# Mutational analysis of a nanobody against a Chryseobacterium DUF4129 protein

A tyrosine on one of the target's helices lay at the centre of the binding site, enclosed by the first two loops of the starting nanobody (VHH). The target was a DUF4129 domain-containing protein from Chryseobacterium, possibly a single domain of it. All structures and binding effects below, however plausible, were computed rather than measured.

Target sequence: MKFEKSGDFRSAVRYQFLFVLKKLSDKKLITWNPEKTNKDYVAELQTSHLKNAFYDLSYIFDYVWYGEFTIDEESYIKFKNQYQSFKA

Starting nanobody: EVQLVESGGGLVQPGGSLRLSCAASGRTSSIHKMGWFRQAPGKGRELVASIARGDGWTYYPDSVEGRFTISRDNAKRMVYLQMNSLRAEDTAVYYCAAKDIFLSGGRYYYWGQGTQVTVSS

In silico complex, binder last:
């Protein structure tokens, strides 16, 4: 919300991703740990459907956060929709 | 624009093998995943394998796990599907598809025309 209004879409994507991790942790589908990587979380998920869906969301995060890609609002809205469609 | 062309389909006996190929051309720089789908008559399209561009992470649904293997040759811009231990229920049109990080909201955006695989005695 705050990052969206300020146009900081890089941080907004990170927030969306962290919310997915929180959802998975609250449902006990993963155990959150700051020393784990996104691949560790893929390995913890039990079904191949969840693994595949989460992999795609983590790919977006890695691309946006560690890439030199600049996020405009149109791209952010498409990413946000993907994060918000995730069903654990 | 990305164009995908499948090849390698045909008629094979149960228990047999086929290798499908997908040639990619055009602007592939934003493609982050390639996949193979199949569609049997009267059914929807089903993803049967995918491979991520970066680390090559692969995904298979339970119905083909252990029998199908996706691979790629980035230099030739090719993706392959090795299908072993084929069964009658594997009969379908097989499509190569590509997922673009920016387009279609996370769905596969680019599609080939399909190649027929028929598993029959």
């Amino acid at each position: 919300m705050k990052f969206e209004k300020s146009g900081d879409f890089r941080s907004a994507v990170r927030y969306q991703f962290l919310f997915v991790l929180k959802k998975l942790s609250d449902k006990k589908l993963i155990t959150w740990n700051p020393e784990k990587t996104n691949k560790d979380y893929v390995a913890e998920l039990q079904t191949s459907h969840l693994k595949n869906a989460f992999y795609d969301l983590s790919y977006i995060f890695d691309y946006v956060w560690y890439g030199e890609f600049t996020i405009d609002e149109e791209s952010y809205i498409k990413f946000k929709n993907q994060y918000q469609s995730f069903k654990a | 624009e990305v164009q995908l062309v499948e090849s390698g389909g045909g008629l094979v006996q149960p228990g047999g093998s086929l290798r499908l190929s997908c040639a990619a051309s055009g602007r592939t720089s934003s493609i982050h995943k390639m996949g193979w789908f199949r569609q049997a008559p009267g059914k929807g399209r089903e993803l049967v394998a995918s491979i991520a561009r970066g680390d090559g992470w692969t995904y298979y649904p339970d119905s083909v796990e252990g029998r199908f293997t996706i691979s790629r040759d980035n230099a030739k811009r090719m993706v392959y599907l090795q299908m072993n231990s084929l069964r009658a229920e594997d009969t379908a049109v097989y499509y190569c598809a590509a997922k673009d990080i920016f387009l279609s909201g996370g769905r596969y955006y680019y599609w080939g025309q399909g190649t027929q695989v028929t598993v029959s005695s």

Numbering is sequential along each chain, not by an antibody scheme. In the starting model, binder K33 (CDR1) and A52, D55 and W57 (CDR2) surrounded that tyrosine, target Y55. Binder K33 and K99 formed salt bridges with target D56, while CDR3 rested on target Y59, Y63, F69 and F79. Each trial mutated the best binder so far, termed the incumbent, and was compared with it.

## Trial 1: G54K

Binder G54, in CDR2, had no stable contact with the target. The G54K mutation was predicted to boost affinity and was carried forward. The lysine lay against target Y59 and formed a salt bridge with target D62, suggesting that its length and positive charge recruited an unused acidic partner.

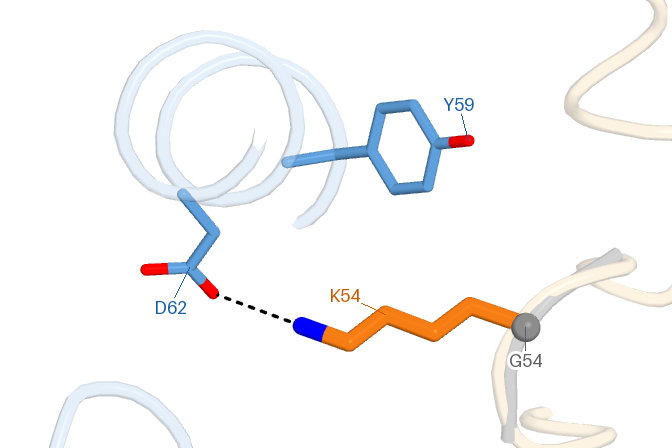
G54K beside target Y59 and D62, with the old side chain in gray, the new one in orange and target residues in blue. In every panel, a dashed line is a polar contact in that particular model; the text follows the consensus of the predictions, so the two can differ.

## Trial 2: G105R

Binder G105, in CDR3, only grazed target Q82. G105R weakened predicted affinity and was discarded. The arginine merely brushed target K78, N81 and Q82, so it probably added little while placing a positive charge near a lysine.

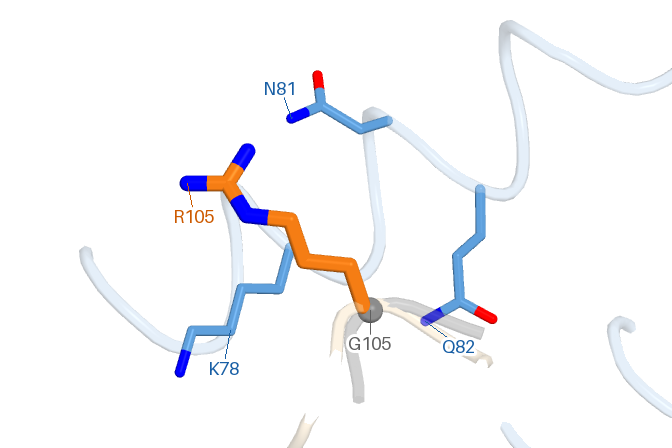
G105R with target K78, N81 and Q82.

## Trial 3: I101V

Binder I101, in CDR3, sat against target Y59, Y63 and F79. With I101V, the binder was expected to bind worse, and isoleucine was retained. Valine reached the same rings, and binder H32 gained a hydrogen bond to target D56. The contacts did not explain the loss, although the shorter side chain may have filled this aromatic patch less completely.

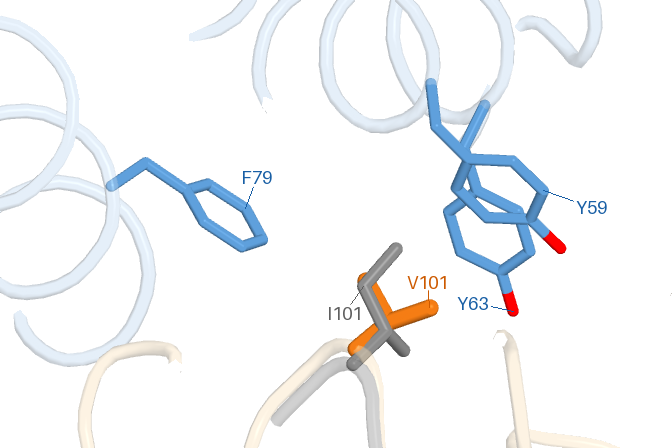
I101V with target Y59, Y63 and F79.

## Trial 4: S50Y

Binder S50, in CDR2, lay at the edge of contact with target N52. Following S50Y, computed affinity decreased relative to the incumbent, which was kept. No reliable binding pose emerged, perhaps because there was too little room for a tyrosine ring.

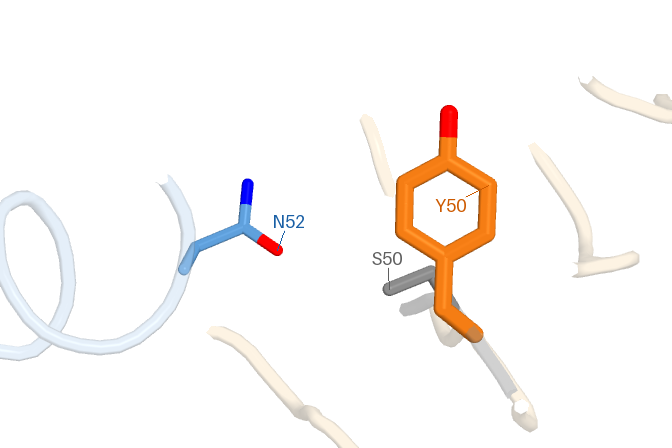
S50Y with target N52.

## Trial 5: G106F

Binder G106, in CDR3, made only glancing contact with target Q82. Versus the incumbent, G106F was predicted to bind worse and was dropped. The phenylalanine did settle against Q82, but this polar partner may not have repaid the loss of glycine's backbone freedom.

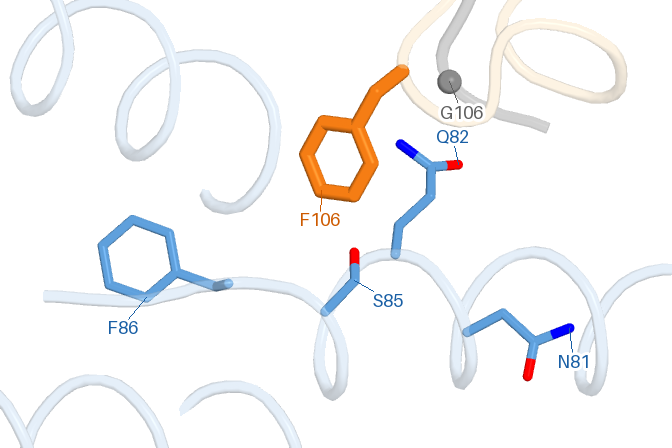
G106F with target N81, Q82, S85 and F86.

## Trial 6: D55S

Binder D55 rested on target Y55 and hydrogen-bonded to it; its starting salt bridge with target K39 was no longer seen in the incumbent. The modelled D55S complex was far less tight than the incumbent's, and aspartate stayed. The variant had no dependable pose. Serine, shorter and uncharged, presumably could not reproduce the interaction with the tyrosine.

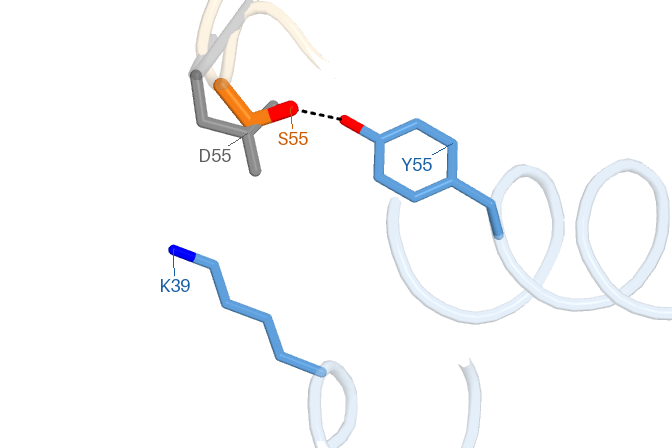
D55S with target K39 and Y55.

## Trial 7: D55N

The same aspartate, the partner of target Y55, was replaced by its amide. The D55N mutation severely compromised predicted affinity and was rejected. The binder could not be placed with confidence. Because asparagine nearly matches aspartate in shape, the result pointed to a role for the carboxylate, a stronger hydrogen-bond acceptor.

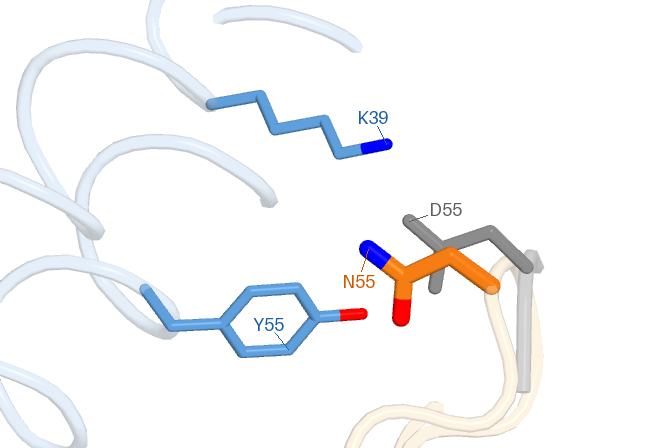
D55N with target K39 and Y55.

## Trial 8: D55E

Glutamate lengthened the acidic side chain facing target Y55 by one methylene. D55E greatly weakened computed affinity, leaving the incumbent in place. The pose was again uncertain. Charge alone was apparently insufficient, and the carboxylate seemed to need aspartate's exact reach.

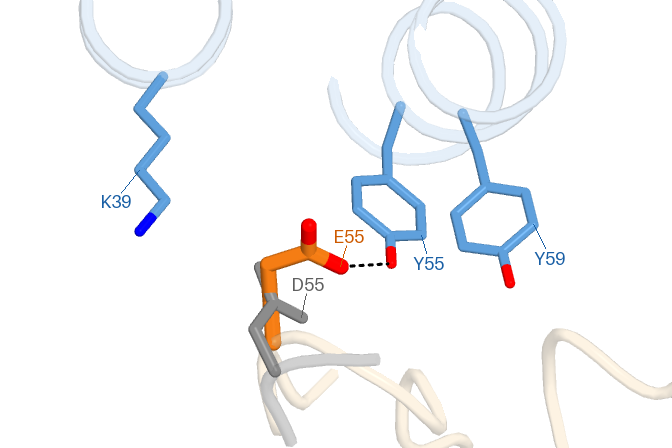
D55E with target K39, Y55 and Y59.

## Trial 9: S50L/D55Y

Binder S50 skimmed target N52, and binder D55 bonded to target Y55. With S50L/D55Y, the binder was expected to bind worse, and neither mutation was kept.

The leucine still only skimmed N52, whereas the new tyrosine lay against target N38, K39, V42 and Y55 and hydrogen-bonded to target D62. In CDR1, S29 and H32 gained backbone hydrogen bonds to target Y59 and Y55, respectively, and S30 met target Y63. However, binder W57 lost target V42, and binder Y59 lost target N52. The binder appeared to have shifted into a less favorable arrangement, for which neither mutation could be singled out.

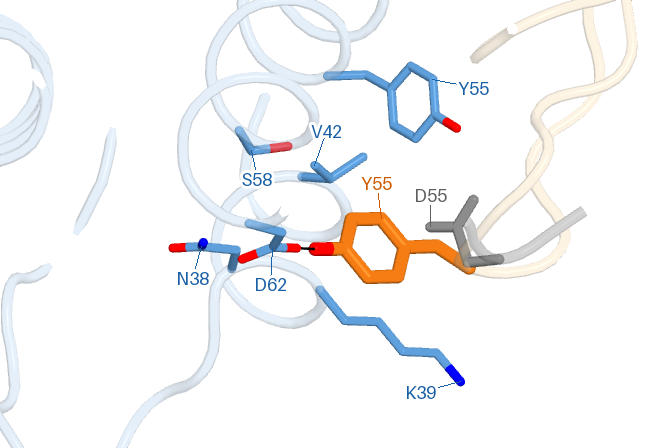
S50L/D55Y at position 55, with the old binder laid onto the new pose and target N38, K39, V42, Y55, S58 and D62 drawn.

## Trial 10: H32R/D55G

Binder H32, in CDR1, leaned on target Y59, while binder D55 engaged target Y55. Following H32R/D55G, predicted affinity fell steeply, and the incumbent stood. No trustworthy pose was obtained. Given the earlier trials, losing the aspartate could have sufficed, so the arginine's own effect remained unknown.

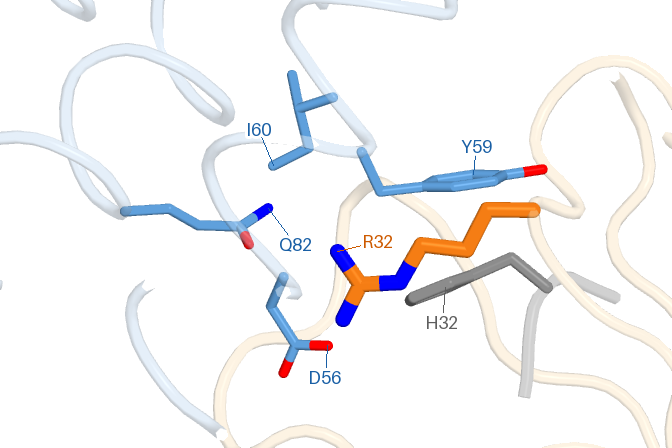
H32R, from H32R/D55G, with target D56, Y59, I60 and Q82.

## Trial 11: W57F

Binder W57, in CDR2, covered target V42, K51, N52 and Y55. Versus the incumbent, W57F was predicted to bind better and was added to G54K. Phenylalanine touched the same residues, so the contacts offered no explanation. The smaller ring may simply have fitted more comfortably.

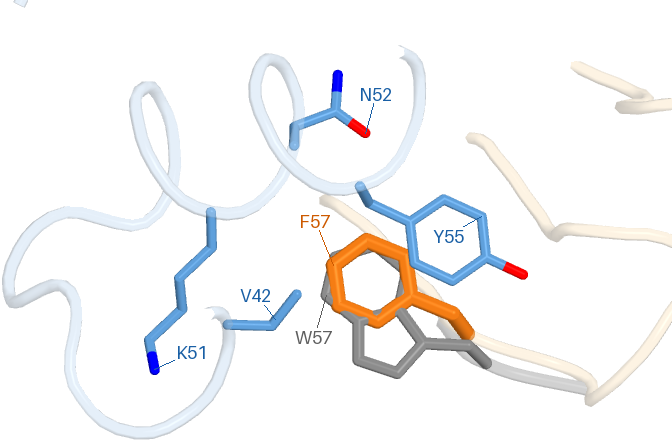
W57F with target V42, K51, N52 and Y55.

## Trial 12: Y59I

Binder Y59, in CDR2, lay across target S48 and N52. The Y59I complex was computed to be much less tight than the incumbent's, and the mutation was abandoned. No convincing pose was found. A branched aliphatic side chain probably could not span these polar residues as the flat ring had.

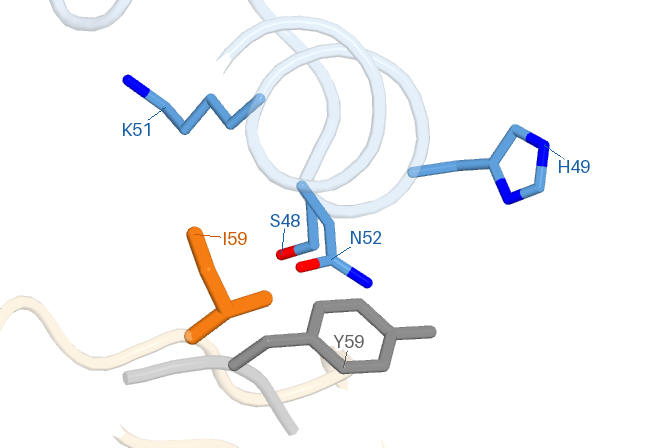
Y59I with target S48, H49, K51 and N52.

## Trial 13: F102D/G105L

Binder F102, in CDR3, nestled against target Y63, F69 and F79 and made a backbone hydrogen bond to target K78. Binder G105 grazed target K78 and Q82. The F102D/G105L pair compromised predicted affinity and was not retained.

The aspartate scarcely reached Y63 and F69, while the leucine rested on K78. Binder G106 gained a backbone hydrogen bond to Q82, but binder K33 lost target Y55 and binder I101 lost F79. Placing a charge against aromatic rings was a likely cost, although the mutations were not tested separately.

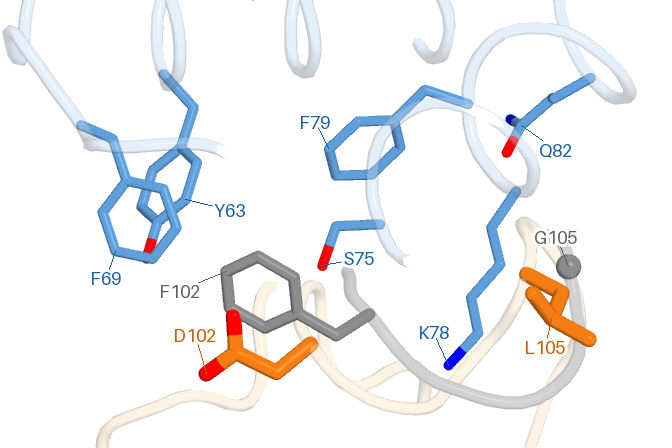
F102D/G105L with target Y63, F69, S75, K78, F79 and Q82.

## Trial 14: Y59P

Proline replaced the binder tyrosine that spanned target S48 and N52. Y59P sharply weakened modelled affinity and was discarded. Proline retained only S48. Binder S50 gained a hydrogen bond to target N52 and binder I101 reached target I60, but F57 lost target N52 and I101 lost target F79. As with isoleucine, the missing ring was a plausible cause, perhaps compounded by backbone strain.

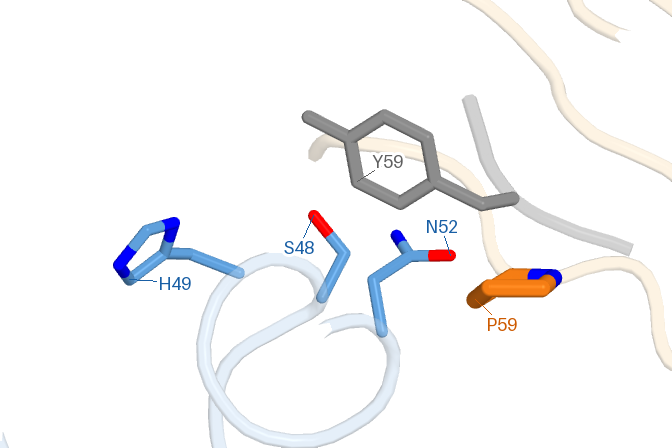
Y59P with target S48, H49 and N52.

## Trial 15: F57L

Binder F57 contacted target V42, K51, N52 and Y55. With F57L, the binder was expected to bind far worse, so phenylalanine remained. The pose could not be reliably determined. Since both tryptophan and phenylalanine had supported binding in the models, this surface seemed to require an aromatic face rather than hydrophobicity alone.

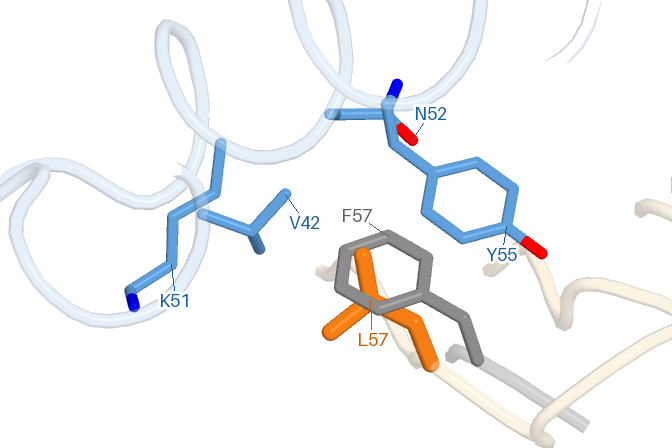
F57L with target V42, K51, N52 and Y55.

## Trial 16: F102L/S104D

Binder F102 engaged target Y63, F69, F79 and, through a backbone hydrogen bond, K78; nearby S104 had no consistent partner. Following F102L/S104D, predicted affinity increased, and both mutations joined the incumbent.

Leucine kept only Y63, while the aspartate formed a salt bridge with K78. Binder G105 gained a backbone hydrogen bond to target Q82, and binder K33 lost its contact with target Y55. The new polar interactions may have outweighed the reduced packing, but neither mutation could be credited alone.

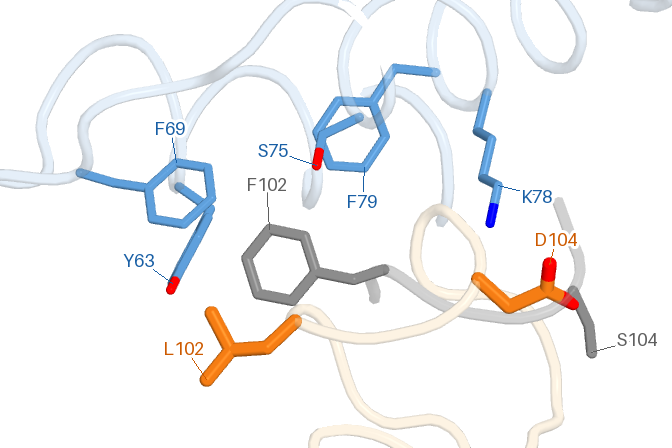
F102L/S104D with target Y63, F69, S75, K78 and F79.

## Trial 17: A52I

Binder A52, in CDR2, sat against target Y55. Versus the incumbent, A52I was predicted to bind far worse and was rejected. No credible pose resulted, suggesting that the space beside the tyrosine could hold a methyl group but not a bulky, branched side chain.

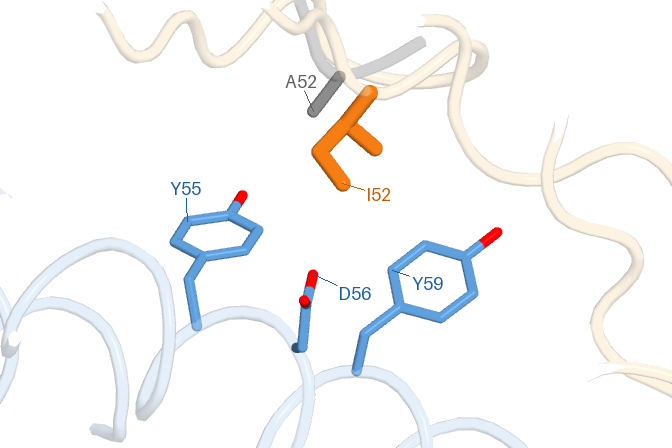
A52I with target Y55, D56 and Y59.

## The resulting design

The best design was G54K/W57F/F102L/S104D, which had a confidently modelled interface and was predicted to bind far better than the starting nanobody. K54's contacts with target Y59 and D62 were not evident in this model, leaving their lasting contribution uncertain.

Final sequence: EVQLVESGGGLVQPGGSLRLSCAASGRTSSIHKMGWFRQAPGKGRELVASIARKDGFTYYPDSVEGRFTISRDNAKRMVYLQMNSLRAEDTAVYYCAAKDILLDGGRYYYWGQGTQVTVSS

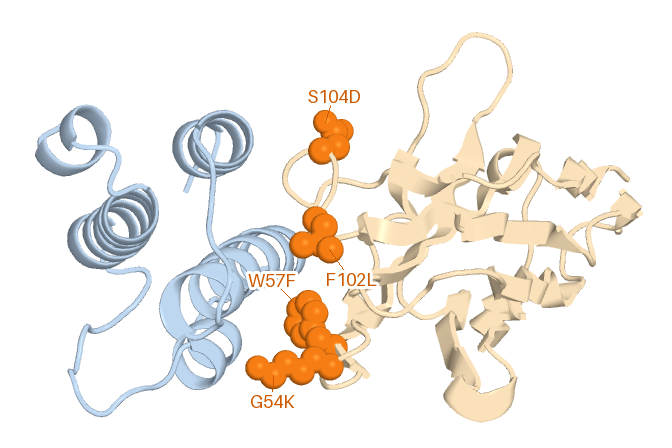
The whole final complex, with the target in pale blue, the binder in pale orange and side chains differing from the start as orange spheres.

## What the target favored

Around target Y55, the predictions favored a closely fitted CDR2: a small residue at binder position 52, aspartate at 55, and an aromatic ring at 57, with phenylalanine preferred over tryptophan. Tyrosine at binder position 59 suited target S48 and N52. Lysine was favored over glycine at 54, near target D62. Binder K33 and K99 paired with target D56 in both the starting and final models, but were never varied.

In CDR3, the predictions favored isoleucine over valine at 101, against target Y59 and Y63. They also favored leucine at 102, on target Y63, combined with aspartate at 104, opposite target K78. They argued against replacing binder D55, removing the rings at 57 or 59, adding bulk at 50, 52, 105 or 106, and probably placing a charge at 102.